Side-chain swaps in a minibinder against a DUF47 family protein

The target is a DUF47 family protein: MSPRLSSFLQFKIQSTRRLLGWITPKRGEDVLKMVEDHLELTKNAVSSLYKLVESASEDGEDTKRLYNSLSALEMEADDLRRQMVQELTKGEMFPEEREDLMELVRAVDWIADWSKEAGRILIVIPFRKSPQAMKKAAQDMCRANLDCVTVLAKCIHELHANNHKEALNLANQVELLEEDLDELYSIARGYLAIMEFTDFSTGSLILLNMFLNALETIADWCENTADIVRAIAVRIQ

The starting binder, and first baseline: MRLLGFSDAKYDEDTDVMVRRAASLGVDLTGLLEEYRRARAAFSASSGSSKAARIARLLELLDIFDRIKKEAKQARKEARR

Here is the predicted structure of the unmutated complex.
Amino acid sequence: MSPRLSSFLQFKIQSTRRLLGWITPKRGEDVLKMVEDHLELTKNAVSSLYKLVESASEDGEDTKRLYNSLSALEMEADDLRRQMVQELTKGEMFPEEREDLMELVRAVDWIADWSKEAGRILIVIPFRKSPQAMKKAAQDMCRANLDCVTVLAKCIHELHANNHKEALNLANQVELLEEDLDELYSIARGYLAIMEFTDFSTGSLILLNMFLNALETIADWCENTADIVRAIAVRIQ
Amino acid sequence: MRLLGFSDAKYDEDTDVMVRRAASLGVDLTGLLEEYRRARAAFSASSGSSKAARIARLLELLDIFDRIKKEAKQARKEARR
Repeated sequence: MSPRLSSFLQFKIQSTRRLLGWITPKRGEDVLKMVEDHLELTKNAVSSLYKLVESASEDGEDTKRLYNSLSALEMEADDLRRQMVQELTKGEMFPEEREDLMELVRAVDWIADWSKEAGRILIVIPFRKSPQAMKKAAQDMCRANLDCVTVLAKCIHELHANNHKEALNLANQVELLEEDLDELYSIARGYLAIMEFTDFSTGSLILLNMFLNALETIADWCENTADIVRAIAVRIQ
Repeated sequence: MRLLGFSDAKYDEDTDVMVRRAASLGVDLTGLLEEYRRARAAFSASSGSSKAARIARLLELLDIFDRIKKEAKQARKEARR
């Protein structure tokens, strides 16, 4: 192999890597920043859902206003999701990176979307009339969801900052928090099975079950998002 | 049924994504997806039925949804090993 042929091959390889690196790493970092911004909106939506559940547990006088606030936050998050999708379709990017980031964008949006769904269900059932144990369980699930999304936001921040070890550590914490919420969900389902629900129609009991499932689904998507972060962190190491 | 009207598309979409993610991990949930789709069609067709019949269809649908979530979650847990 002559030095000229070896040098030519090295130049071709280096030129290709430089072009792809210039396009791919910068585009991915811009989208990760937007995911970070989306998670702030989503954290506010989860917090707003928590306030809505507290209101519905007590007197329910503010539930419509609180739901409208939650719905507005979800709308802002969905607008940002569309912008992120535009960014992912505009530029040159490795197909695997685009797919991972597209999955990430969809996953974080589902957290906000399911928060709105939980709120939509809650405002049509007589939740104030639930046993105190059920009200407590729902509030504990909301607290756990807020903790999940708060840790997840830190996880994305660390991924964007190239602190992959810390991002993976935070992803593991999200998983543990989701496991805690899954246990709370199982307990709350148990209350549906054994407790008396005065003034609940059969349809309202079904909607209450759907509400609890929506609360668990929020945490499921936080954990799903953490898994996508793991995949991204491993690939770009 | 309007009781679920504002959420039906969301359950369908979530189910499709869960099955697709499980497939990318080597776990085939298409049988459960077909069960879900049959239950979803049966629930949609029950709008003229008694309240008890509509409730039964909804409960079947929600059970299958929960089963898909459980299986998809297990697939992710096994992939982490």

All structures and outcomes here are computed predictions, with nothing measured at the bench.

The first mutant is D66H, in binder helix 3, where the aspartate forms a salt bridge with target R189 and a hydrogen bond with target N213. The predicted call on D66H: no real difference. Histidine lies against target Y185 and hydrogen bonds to R189, so one set of contacts seems to substitute for the other. D66 stays.

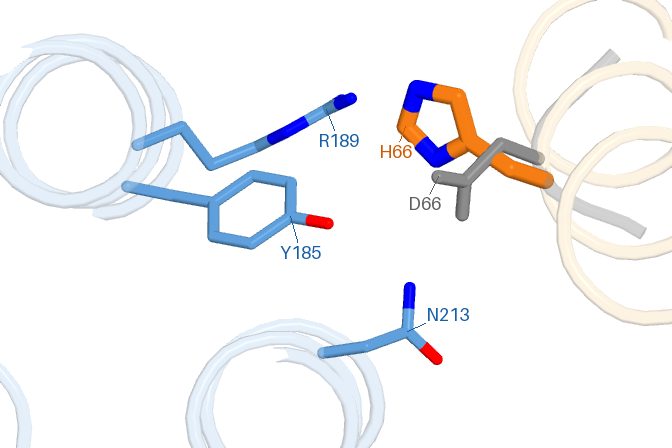
D66H beside target Y185, R189 and N213, with the old side chain gray, the new one orange and target residues blue. The close-ups each come from a single predicted structure, whose polar contacts are dashed; the text counts only contacts that most of the models share.

D14T changes a helix 1 aspartate that rests against target W110, W114 and W221, hydrogen bonding to W114 and W221. Relative to the baseline, predicted binding improves. Threonine keeps the bond to W114 and the packing against W221, while binder L4 settles onto target G203, I206 and L207. A small neutral side chain probably suits these tryptophans better than a carboxylate, which is costly to take out of water. D14T joins the baseline.

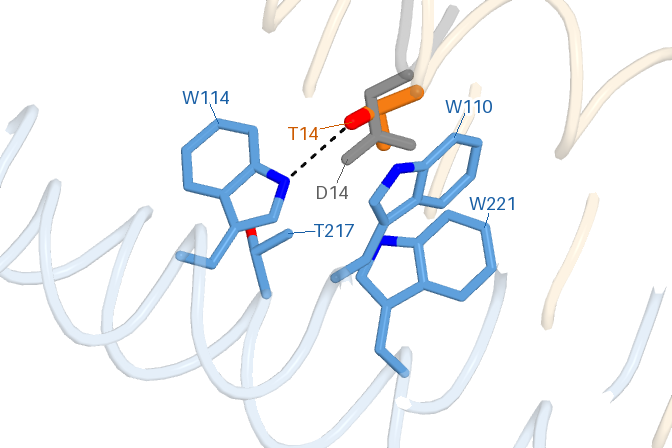
D14T among target W110, W114, T217 and W221.

K73E replaces a helix 3 lysine that forms salt bridges with target E178, D182, E216 and D220. What it produces in the model is weaker binding. The glutamate sits near E178, E216 and D220, presumably turning attraction to this acidic patch into repulsion. The swap is dropped.

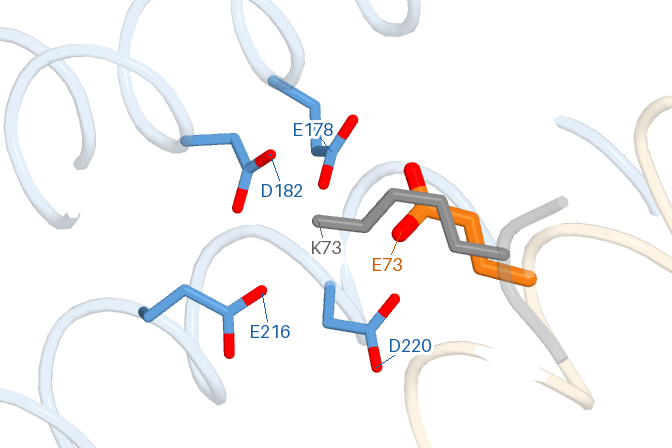
K73E with target E178, D182, E216 and D220.

K73R puts arginine in place of that same salt-bridging lysine. When it is introduced into the baseline, predicted binding is essentially unchanged. Arginine pairs with target E178 and D182, though not with E216 or D220. Read alongside K73E, this suggests that positive charge matters more here than the exact side chain. The baseline keeps lysine.

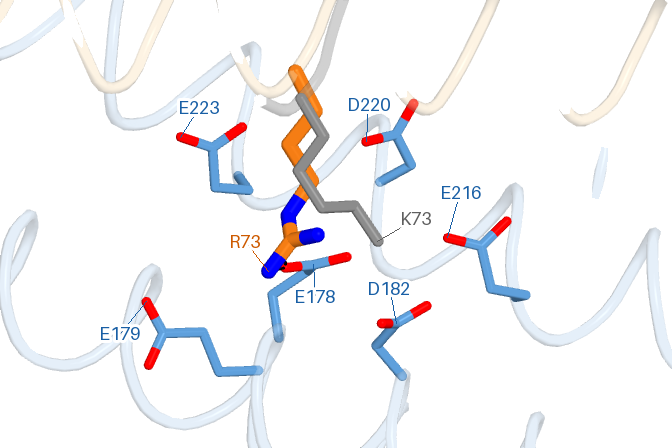
K73R with target E178, E179, D182, E216, D220 and E223.

S24R lengthens a helix 1 residue that has no consistent contact with the target. Should this swap be made, recognition is expected to continue much as before. Arginine reaches target E103 and forms a salt bridge, but an ion pair at the rim may only just repay the cost of ordering a long, well-hydrated side chain. S24 stays.

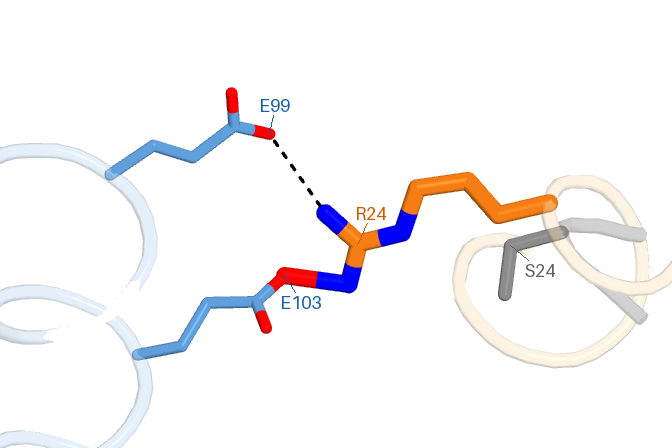
S24R near target E99 and E103.

E13I/K69N alters helices 1 and 3 together. Binder E13 leans on target W110, while binder K69 hydrogen bonds to target N213 and T217 and pairs with E216 and D220. In this mutant, predicted recognition is poorer than in the baseline. Isoleucine still meets W110, but asparagine only grazes T217 and D220. Losing the lysine's polar network is a plausible cause, though neither swap is tested alone. Both are dropped.

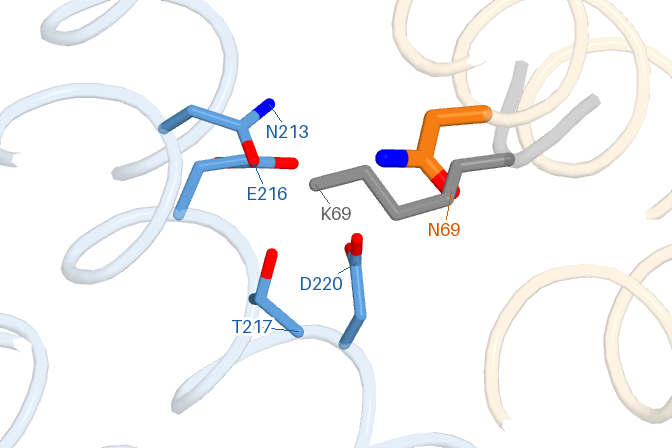
K69N with target N213, E216, T217 and D220.

L4K changes the binder loop leucine that lies on target G203, I206 and L207. The computed call: worse. That packing disappears, and the new residue instead makes a backbone hydrogen bond with target R120. A charged side chain is probably a poor match for the nonpolar patch that leucine covers. L4 is retained.

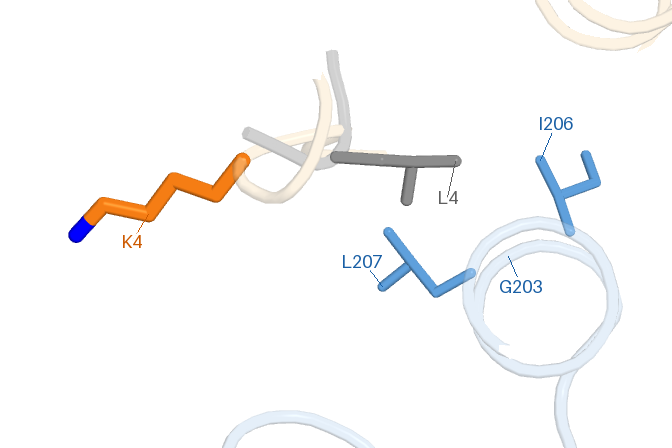
L4K with target G203, I206 and L207.

L4M/K77Y replaces the same patch-covering leucine, along with a helix 3 lysine that only brushes target E179. Relative to the baseline, modelled binding deteriorates. Methionine finds no lasting contact, and tyrosine again hardly reaches E179. Leucine's branched shape may seat the loop better than flexible methionine, but the effects of the swaps cannot be separated. Neither is kept.

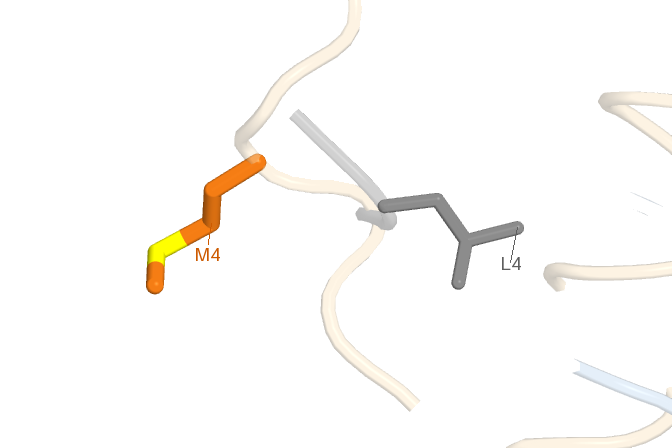
L4M, with the old binder laid onto the new pose and no target residue close enough to draw.

R80S shortens a helix 3 arginine that forms salt bridges with target E175, E223 and D227 while lying against the like-charged target R230. What this produces is weaker predicted binding. Serine manages only a hydrogen bond to E175. The lost ion pairs apparently outweigh any relief from repulsion by R230, and R80 stays.

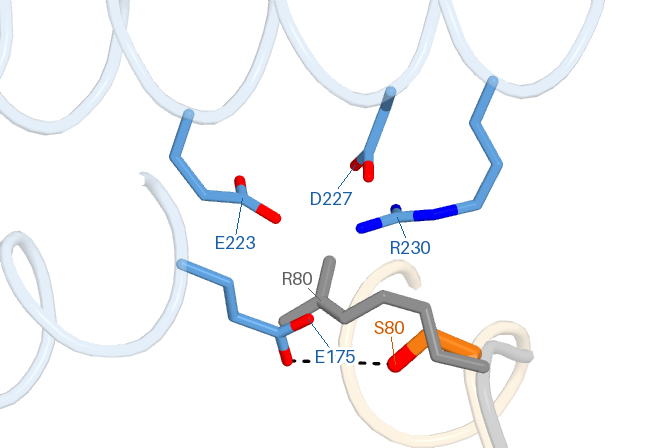
R80S with target E175, E223, D227 and R230.

Y11F removes the hydroxyl from a helix 1 tyrosine that rests on target W114. When it enters the baseline, computed binding is weakened. Phenylalanine still meets W114 and also touches target M210. Elsewhere, contacts shift both ways, with binder L4 leaving target I206 and binder L58 reaching it. These changes do not readily explain the result. Y11 stays.

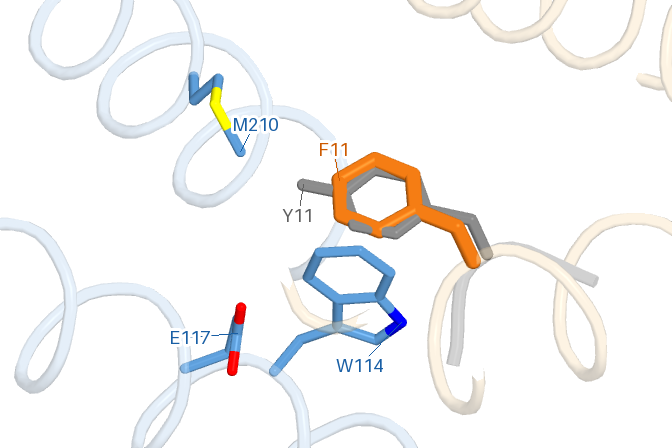
Y11F with target W114, E117 and M210.

T14W puts a bulky ring where the binder's threonine hydrogen bonds to target W114 and touches W221. Should it be made, recognition is predicted to deteriorate. Tryptophan lies against target T217, D220 and W221, but the bond to W114 is gone, and binder L4 and M18 lose packing. The site seems to prefer a compact polar residue, with extra bulk perhaps unsettling its neighbours. T14 remains.

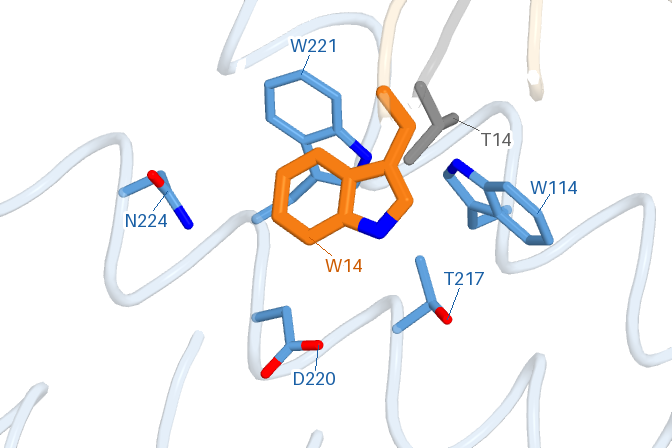
T14W with target W114, T217, D220, W221 and N224.

V17E/R21Q changes successive turns of helix 1. Binder V17 touches target W221, and binder R21 pairs with target E103 and hydrogen bonds to N224. In this mutant, predicted recognition is improved over the baseline. Both new side chains lie against W221, and glutamine preserves the bond to N224. Their methylene groups may cover the ring while leaving the polar tips available, although neither swap can be credited separately. Both are carried forward.

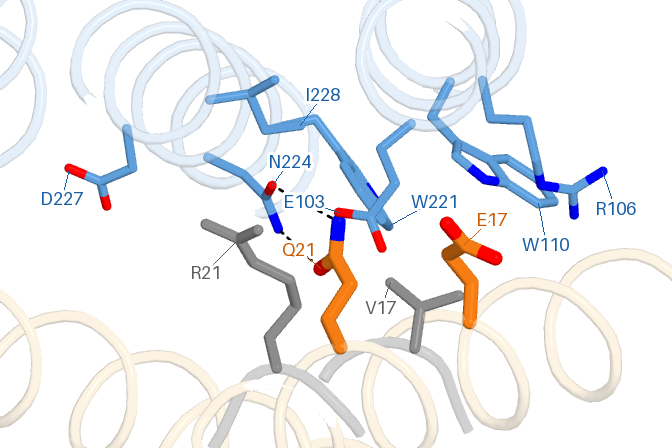
V17E/R21Q with target residues including E103, R106, W110, W221 and N224.

Q21Y replaces the newly installed glutamine, which contacts target W221 and hydrogen bonds to N224. The predicted call: worse. Tyrosine lies against target N224 and I228, giving up both the hydrogen bond and the W221 contact. A rigid ring probably cannot place a polar group as glutamine or arginine can. Q21 stays.

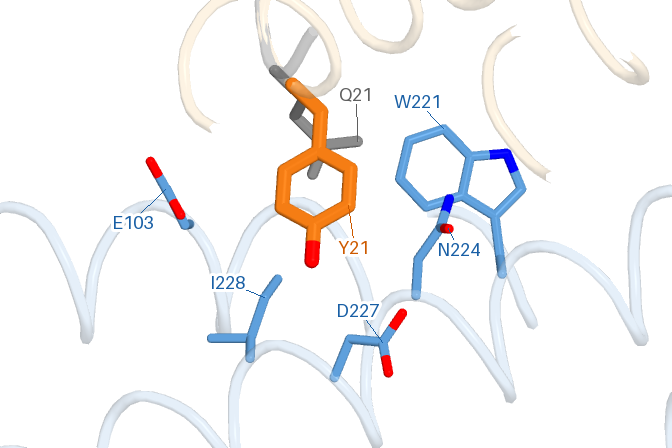
Q21Y with target E103, W221, N224, D227 and I228.

K10N/D66L removes a charge from each of helices 1 and 3. Binder K10 pairs with target D113 and runs along W114 and E117; binder D66 engages target R189 and N213, close to the like-charged E216. Relative to the baseline, predicted binding deteriorates. Asparagine touches target W110 and W114 without a salt bridge, and leucine scarcely reaches target Y185, R189 and N213. Either lost ion pair could contribute. Neither swap is kept.

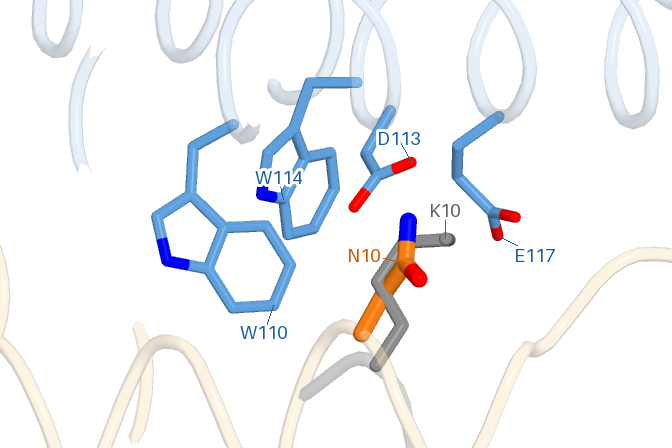
K10N with target W110, D113, W114 and E117.

R76Y replaces a helix 3 arginine that forms salt bridges with target D220, E223 and D227 and lies against N224. What it produces in the model is far weaker binding. Tyrosine rests on target D227 and I228 but offers the acids no countercharge, which is the likeliest cause. The binder's distant loop also loses contacts at L4 and G5, hinting at a wider shift in fit. R76 stays.

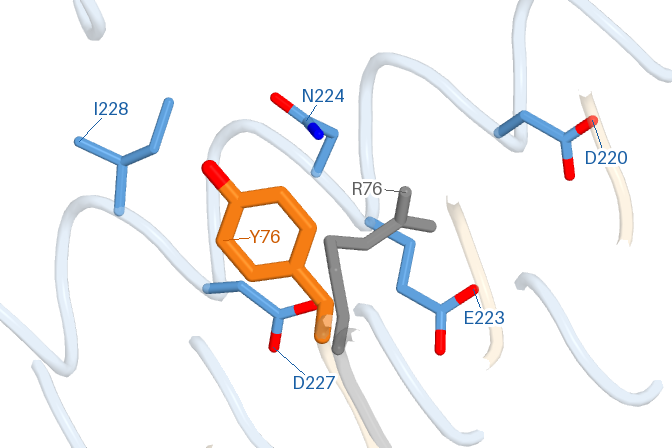
R76Y with target D220, E223, N224, D227 and I228.

D66S trims the binder aspartate that pairs with target R189 and hydrogen bonds to N213. When it is introduced, predicted binding is left essentially unchanged. Serine makes only glancing contact with N213, so the salt bridge appears dispensable, perhaps because repulsion from target E216 disappears with it. This casts some suspicion on K10N in K10N/D66L, without clearing leucine. D66 is retained.

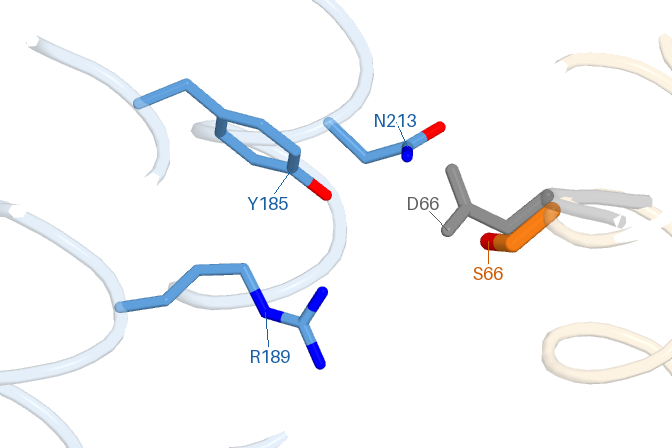
D66S with target Y185, R189 and N213.

L62H changes a helix 3 leucine that sits against target M210. Should this swap be made, recognition is expected to improve. Histidine touches both M210 and target N213, and binder F6 and L58 also close in on M210. Binder K69 gains a hydrogen bond to the N213 backbone, while binder L4 leaves its nonpolar patch. A flat, polar ring may suit this boundary between a greasy residue and an amide. L62H is kept.

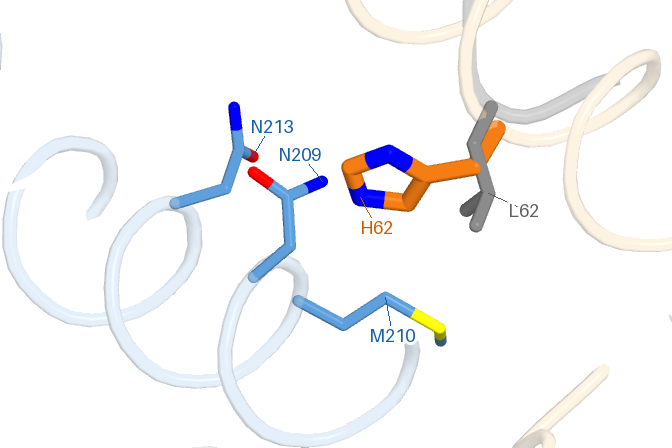
L62H with target N209, M210 and N213.

The best design overall carries D14T/V17E/R21Q/L62H and is predicted to bind far better than the start, with a confidently modelled interface: MRLLGFSDAKYDETTDEMVRQAASLGVDLTGLLEEYRRARAAFSASSGSSKAARIARLLELHDIFDRIKKEAKQARKEARR

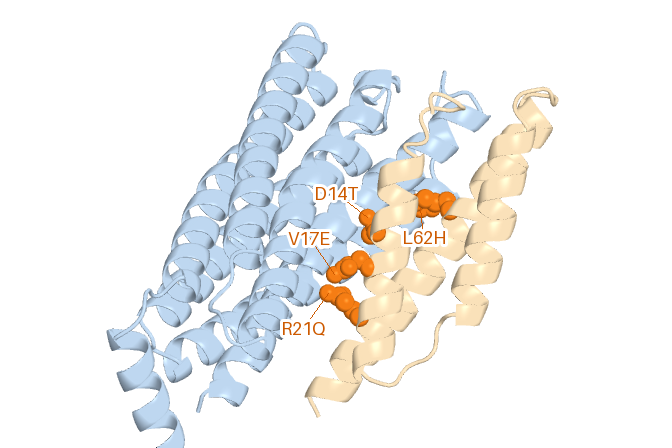
The whole final complex, with the target pale blue, the binder pale orange and the side chains that differ from the start as orange spheres.

Against this target, the predictions favor long, positively charged side chains along binder helix 3. Binder K69, K73, R76 and R80 face an acidic stretch that includes target E175, E178, D182, E216, E223 and D227. Avoid neutralizing or reversing these charges, above all at R76, though the evidence for K69 comes only from a paired swap. Lysine and arginine serve about equally at position 73.

On binder helix 1, the predictions favor a close fit around target W110, W114 and W221. That means small, neutral threonine at 14 in preference to aspartate or tryptophan, tyrosine over phenylalanine at 11, and the flexible, polar combination of E17 and Q21, avoiding tyrosine at 21. Binder K10, which reaches target D113, is probably worth keeping.

Beside target M210 and N213, the predictions favor histidine over leucine at binder position 62. At loop position 4, leucine fares better than lysine, although its packing is absent from the final model and so seems not to be essential. Adding a salt bridge at binder position 24 or removing one at 66 makes little predicted difference, so attend first to matching the acidic stretch and fitting the tryptophans.